The target is a DUF1905 domain-containing protein from the Parcubacteria group: MKSFEVKGKVWRYQGEGAWHFVYVPKDLSQRIKDATRNKKKVGFHFVKVKATIGKTSWNTTLFPTKDGPYLIAIKADVRHKENIAEGDAVKIDCKLL

The starting design is an 87-residue minibinder: SREEEVERKFRELRKIIVEASGKTDYRLDELLRALLRAGMTAERARRALESIIASIRRRGKKFDFYGVELELAGYYTEWEDEQERNQ

Predicted complex (target, then binder):
Amino acid sequence: MKSFEVKGKVWRYQGEGAWHFVYVPKDLSQRIKDATRNKKKVGFHFVKVKATIGKTSWNTTLFPTKDGPYLIAIKADVRHKENIAEGDAVKIDCKLL
Amino acid sequence: SREEEVERKFRELRKIIVEASGKTDYRLDELLRALLRAGMTAERARRALESIIASIRRRGKKFDFYGVELELAGYYTEWEDEQERNQ
């Protein structure tokens, strides 16, 4: 696995930073974890990707969650360039770095 | 050693959480260590935690370890983007 596609709804965490996230589905998250896990490493498994929505790409990190799905944060300038708002369905193409 | 420095800095950050919540949380502890191992400075992590806690207090919300975890994911992403721009 070198690349994968994430389809999901953008949601906003109700906190100070007003962060916008998309979940990577649990099954895909497990496959990504299996493909990138170093058996000697313990703790949180951060996964670096180059993400693309529409015509905009950026480097970011898949963030592990307690229930299994990874999170992808969609930073404000990407949302502005691609006209993304809370509640939108997006397709994110990811390449493992 | 690098791991000794990570542990020392983690203990500083943990104090902030304990002062705010009255208790510890294993998963949040592991996250704080992971952020430091990834290269986020203790100062940046402290600022993020203080902002999150201040927001919780202003809004009258219950302290929620998972909510803090999600906010930290956001602040980490912002920090990472700054590192990319400063290369």

The target site combines strands bearing Tyr13, Trp19, Phe21 and Phe63 with loops bearing Glu16, Phe44 and Phe46. Binder helix 2 meets the loop phenylalanines, helix 3 faces target Glu16, and helix 4 lies against the strands.

All structures and binding outcomes here are computed, not measured. Each mutant is built on the baseline, the best design so far, and its mutations carry forward only if it replaces that baseline.

Problem: Can you tell me whether Ala34Glu with Glu71Asp improves affinity?

Solution: No, predicted affinity is steady. On helix 2, Glu34 gains a salt bridge to target Lys41. On helix 4, the shorter Asp71 loses target Tyr13 and Gly17 but keeps hydrogen bonds to Trp19 and the Glu16 backbone. Gains and losses may cancel.

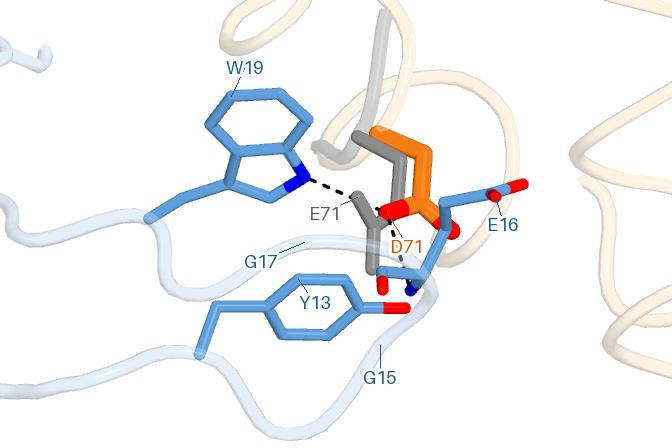
Glu71Asp beside target Tyr13, Glu16 and Trp19, with the old side chain gray, the new orange and the target blue. Each close-up shows one of several predicted models, with close polar atoms joined by dashes; a bond that most other predictions lack is treated as absent in the text.

Problem: Would the Leu31Phe, Ala73Met, Tyr76Phe mutant be preferred over the baseline?

Solution: Yes, it is predicted to bind better and becomes the baseline. Phe31 on helix 2 adds target Phe63 to its contacts. On helix 4, Met73 adds target Leu71, while Phe76 reaches beyond target Thr61 to Phe46 and Phe63. Together they probably cover this hydrophobic patch more fully.

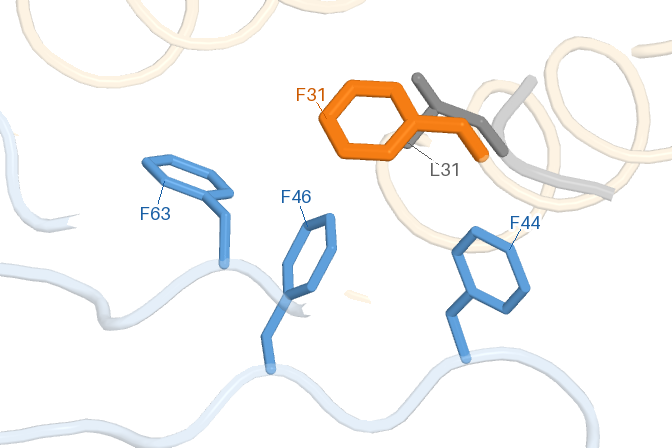
Leu31Phe with target Phe44, Phe46 and Phe63.

Problem: How is binding affected by Leu35Gln and Arg59Ile?

Solution: Negatively, in the prediction. Leu35 rests against target Phe46, which polar Gln35 only grazes, and position 59 on helix 3 loses target Gly15. Binder Phe31 also leaves target Phe44, so looser packing may be responsible.

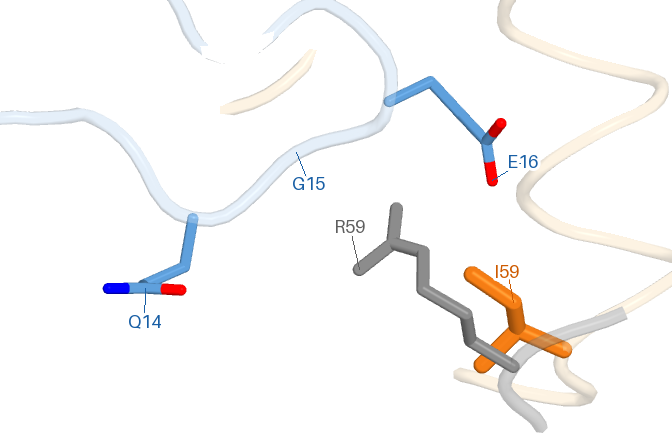
Arg59Ile with target Gln14, Gly15 and Glu16.

Problem: Do Ala38Asn and Tyr75Lys improve affinity?

Solution: Yes, predicted affinity improves, and both join the baseline. Position 38 on helix 2 still touches target Phe46. Binder Lys75 on helix 4 keeps tyrosine's contact with target Trp19 and forms a salt bridge to Glu16, as binder Arg58 loses its own. The new charge pair plausibly helps, though its effect is not isolated.

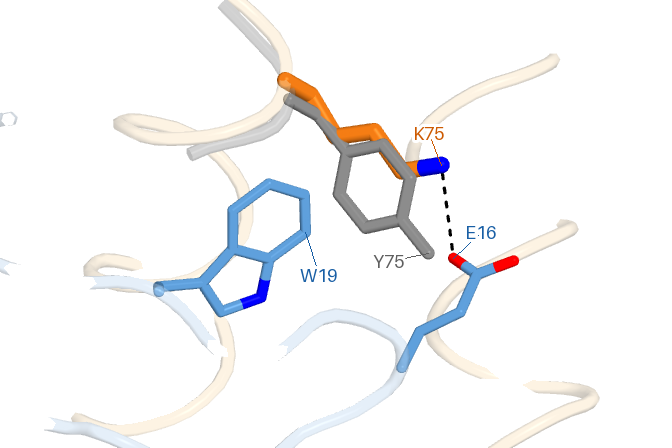
Tyr75Lys with target Glu16 and Trp19.

Problem: Would Asn38Gln with Gly74Ser be preferred?

Solution: No, the baseline is predicted to bind far better. Gln38 gains a hydrogen bond to target Lys48. Ser74 presses against target Trp19, which glycine only skimmed, and binder Glu71 and Lys75 lose that ring. Even a small side chain may crowd this spot.

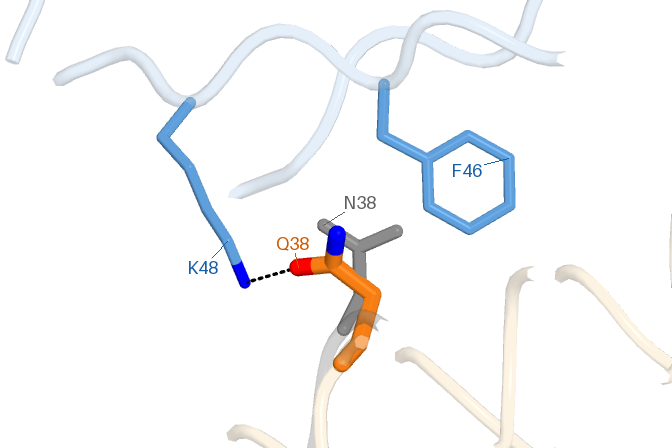
Asn38Gln with target Phe46 and Lys48.

Problem: How do Ser55Tyr, Phe76Ile and Glu78Ile affect binding?

Solution: Negatively, as modelled. Tyr55 gains a hydrogen bond to the target Gly15 backbone, and Ile78 stays against target Trp19. Ile76, however, gives up target Phe46 and Thr61, suggesting that a branched chain cannot span what the ring does.

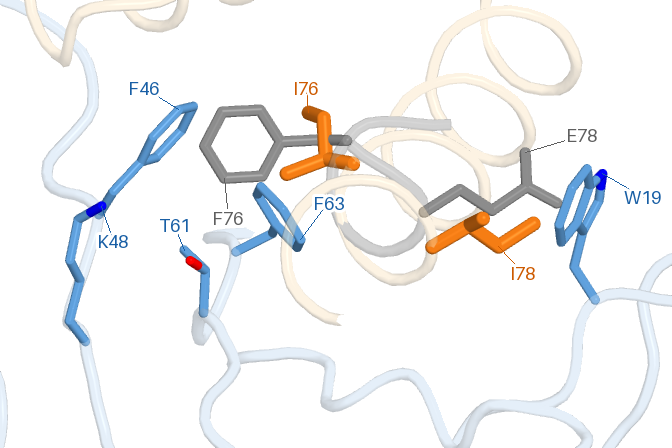
Phe76Ile and Glu78Ile with target Trp19, Phe46, Thr61 and Phe63.

Problem: Can you say whether Arg27Met with Tyr66Phe raises affinity?

Solution: No, computed affinity holds about level. Met27 keeps target Phe44 and Lys66 but loses Thr65 and a hydrogen bond to the Pro64 backbone, which therefore seem dispensable. Either ring at binder position 66 hardly reaches the target.

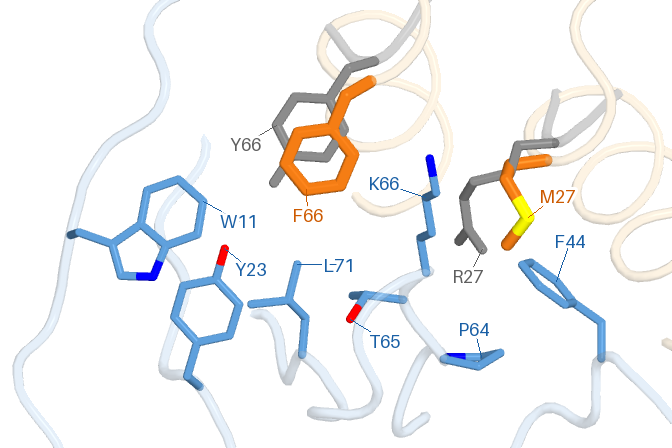
Arg27Met and Tyr66Phe with target Tyr23, Phe44, Pro64 and Lys66.

Problem: Would Leu35Glu with Phe76Leu be favored over the baseline?

Solution: No, the baseline is expected to bind far better. Leu76 holds none of phenylalanine's contacts, and Glu35 replaces leucine against target Phe46 with a charged group. Both plausibly suit the hydrophobic patch poorly.

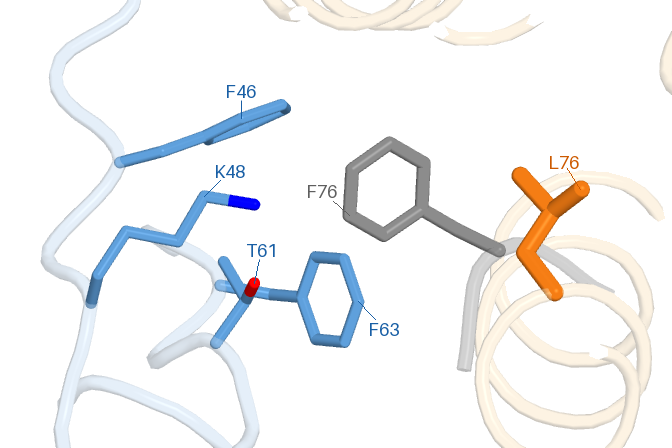
Phe76Leu with target Phe46, Thr61 and Phe63.

Problem: What do Glu30Phe, Leu70Tyr and Glu78Phe do to binding?

Solution: They weaken it, by prediction. Phe30 adds target Gly43, but Tyr70 trades target Trp11 and Phe21 for Leu71, and Phe78 loses target Trp19. Extra rings apparently need to fit, even on an aromatic surface.

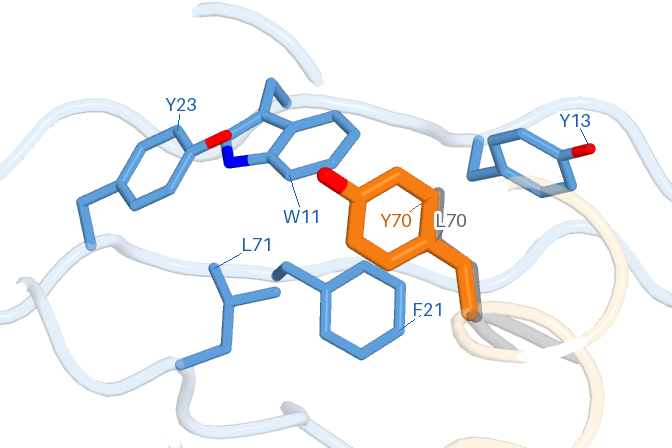
Leu70Tyr with target Trp11, Tyr13, Phe21 and Leu71.

Problem: Do Leu35Arg, Glu71Thr and Glu84Val improve affinity?

Solution: No, predicted affinity drops sharply. Thr71 loses the hydrogen bonds to target Trp19 and the Glu16 backbone, Val84 loses one to target Asn59, and Arg35 brings charge to target Phe46. Any of these could contribute.

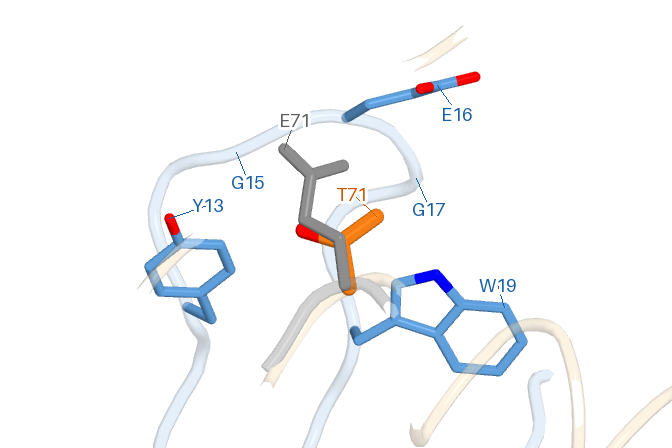
Glu71Thr with target Tyr13, Glu16 and Trp19.

Problem: Would Ala34Gln with Arg59Ser be preferred?

Solution: No; mutant and baseline are predicted to bind about equally. Gln34 keeps target Phe46 and adds a hydrogen bond to the Phe44 backbone, while Ser59 loses target Gly15. That loss seems minor or compensated.

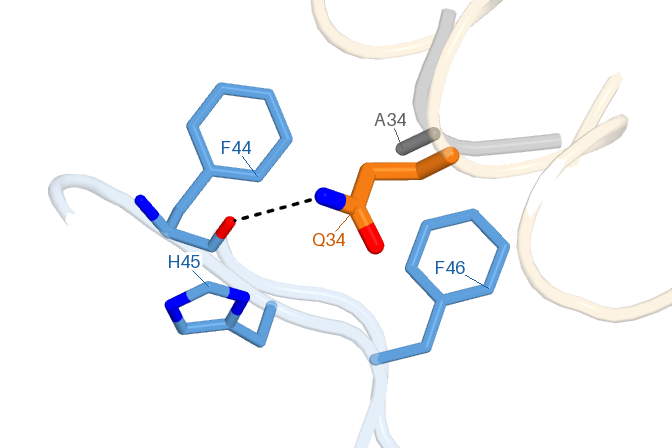
Ala34Gln with target Phe44, His45 and Phe46.

Problem: How is binding affected by Arg27Leu, Asp64Glu and Thr77Ser?

Solution: Negatively, as computed. Leu27 keeps the same partners as the tolerated Met27, and binder loop position 64 has little contact to lose. Suspicion thus falls on Ser77, which lacks threonine's methyl and only brushes target Phe63, though binder Lys75 also loses target Trp19.

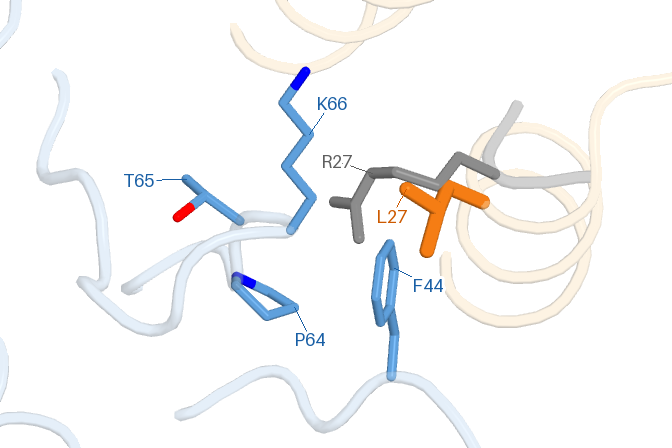
Arg27Leu with target Phe44, Pro64, Thr65 and Lys66.

Problem: Can you tell whether Ser51Asn with Gly67Trp improves affinity?

Solution: No, modelled affinity drops. Trp67 settles against target Tyr13, which glycine scarcely met. Target Glu16 regains binder Arg58 but loses its bonds to binder positions 51 and 75, perhaps a poor exchange.

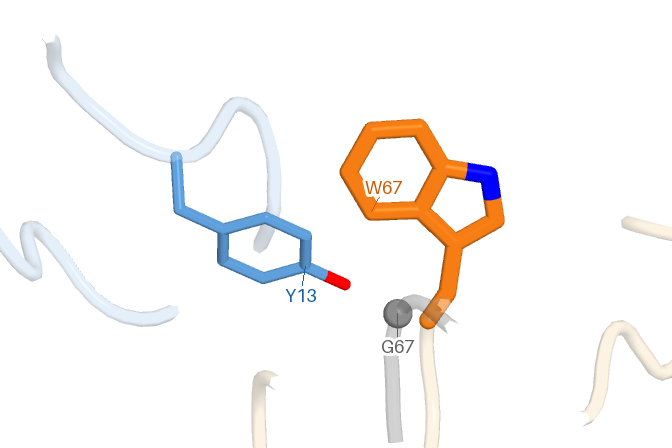
Gly67Trp with target Tyr13.

Problem: Would the reversions Phe31Leu, Asn38Ala and Met73Ala be preferred?

Solution: No, the baseline is predicted to bind better. Leu31 loses target Phe46, Ala38 nearly does too, and Ala73 loses target Leu71. The larger side chains seem useful as a group.

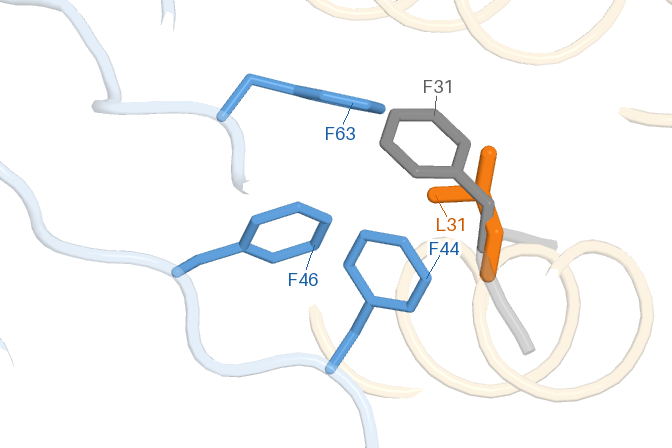
Phe31Leu with target Phe44, Phe46 and Phe63.

Problem: How do Glu71Phe and Phe76Trp affect binding?

Solution: Very negatively, in the prediction. Trp76 retains target Phe46 and Phe63 and hydrogen-bonds to Thr61. Phe71 still touches target Tyr13 and Trp19 but cannot make glutamate's hydrogen bonds. That is a likely cost, although tryptophan's bulk may also matter.

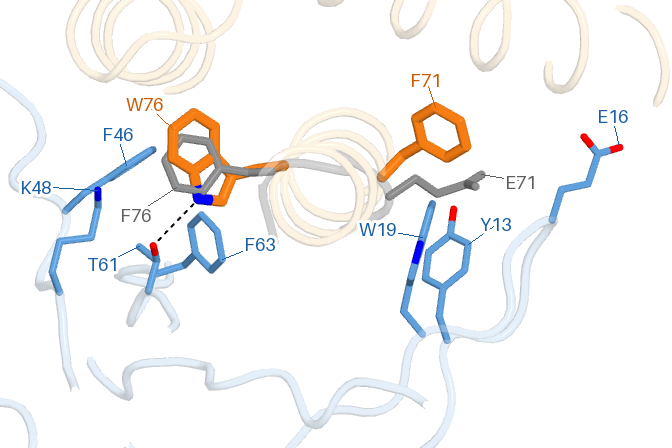
Glu71Phe and Phe76Trp with target Tyr13, Trp19, Phe46 and Phe63.

Problem: Do Ile52Tyr, Arg59Asn and Gly67Trp raise affinity?

Solution: No, predicted affinity falls. Position 52 stays peripheral, and Asn59 loses target Gly15. Trp67 gains target Tyr13 and Gln14, while binder Ser51 loses its hydrogen bond to target Glu16. Both Trp67 mutants lose this bond, hinting that the large ring disturbs the fit nearby.

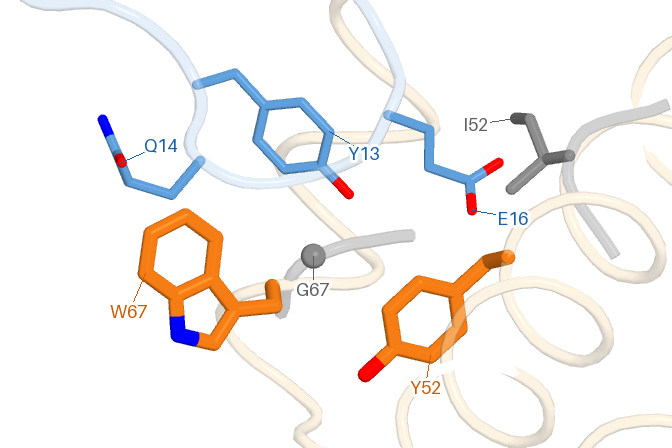
Gly67Trp and Ile52Tyr with target Tyr13, Gln14 and Glu16.

The best design carries Leu31Phe, Ala38Asn, Ala73Met, Tyr75Lys and Tyr76Phe. Its interface is modelled with confidence, and it is predicted to bind far better than the start.

Its sequence is: SREEEVERKFRELRKIIVEASGKTDYRLDEFLRALLRNGMTAERARRALESIIASIRRRGKKFDFYGVELELMGKFTEWEDEQERNQ

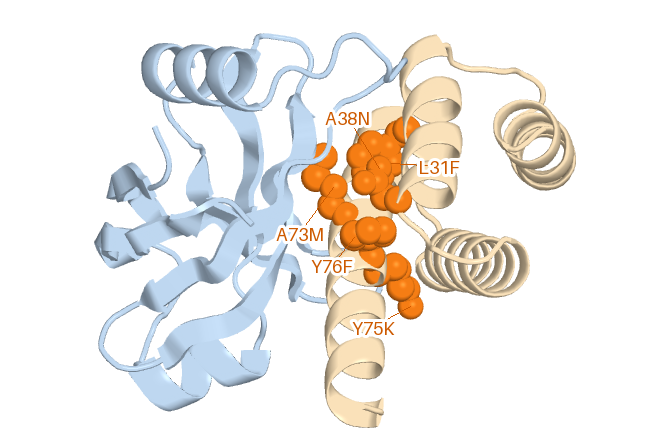
The final complex, with the target pale blue, the binder pale orange and the mutated side chains as orange spheres.

The predictions favor close hydrophobic packing over target Phe21, Phe44, Phe46 and Phe63, supplied by binder Phe31, Leu35, Met73 and Phe76, with Leu70 meeting target Trp11 and Tyr13. Around target Glu16 and Trp19, they favor polar partners on the binder: a hydrogen-bonding carboxylate at 71, serine at 51 and lysine at 75. Binder positions 27, 34, 59 and 66 each tolerate some change.

The predictions disfavor mutants with polar or charged residues at binder position 35, replacements for Phe76, threonine or phenylalanine at 71, tryptophan at 67, or serine in place of Gly74. Since every mutant combines mutations, each of these single-position preferences remains an inference.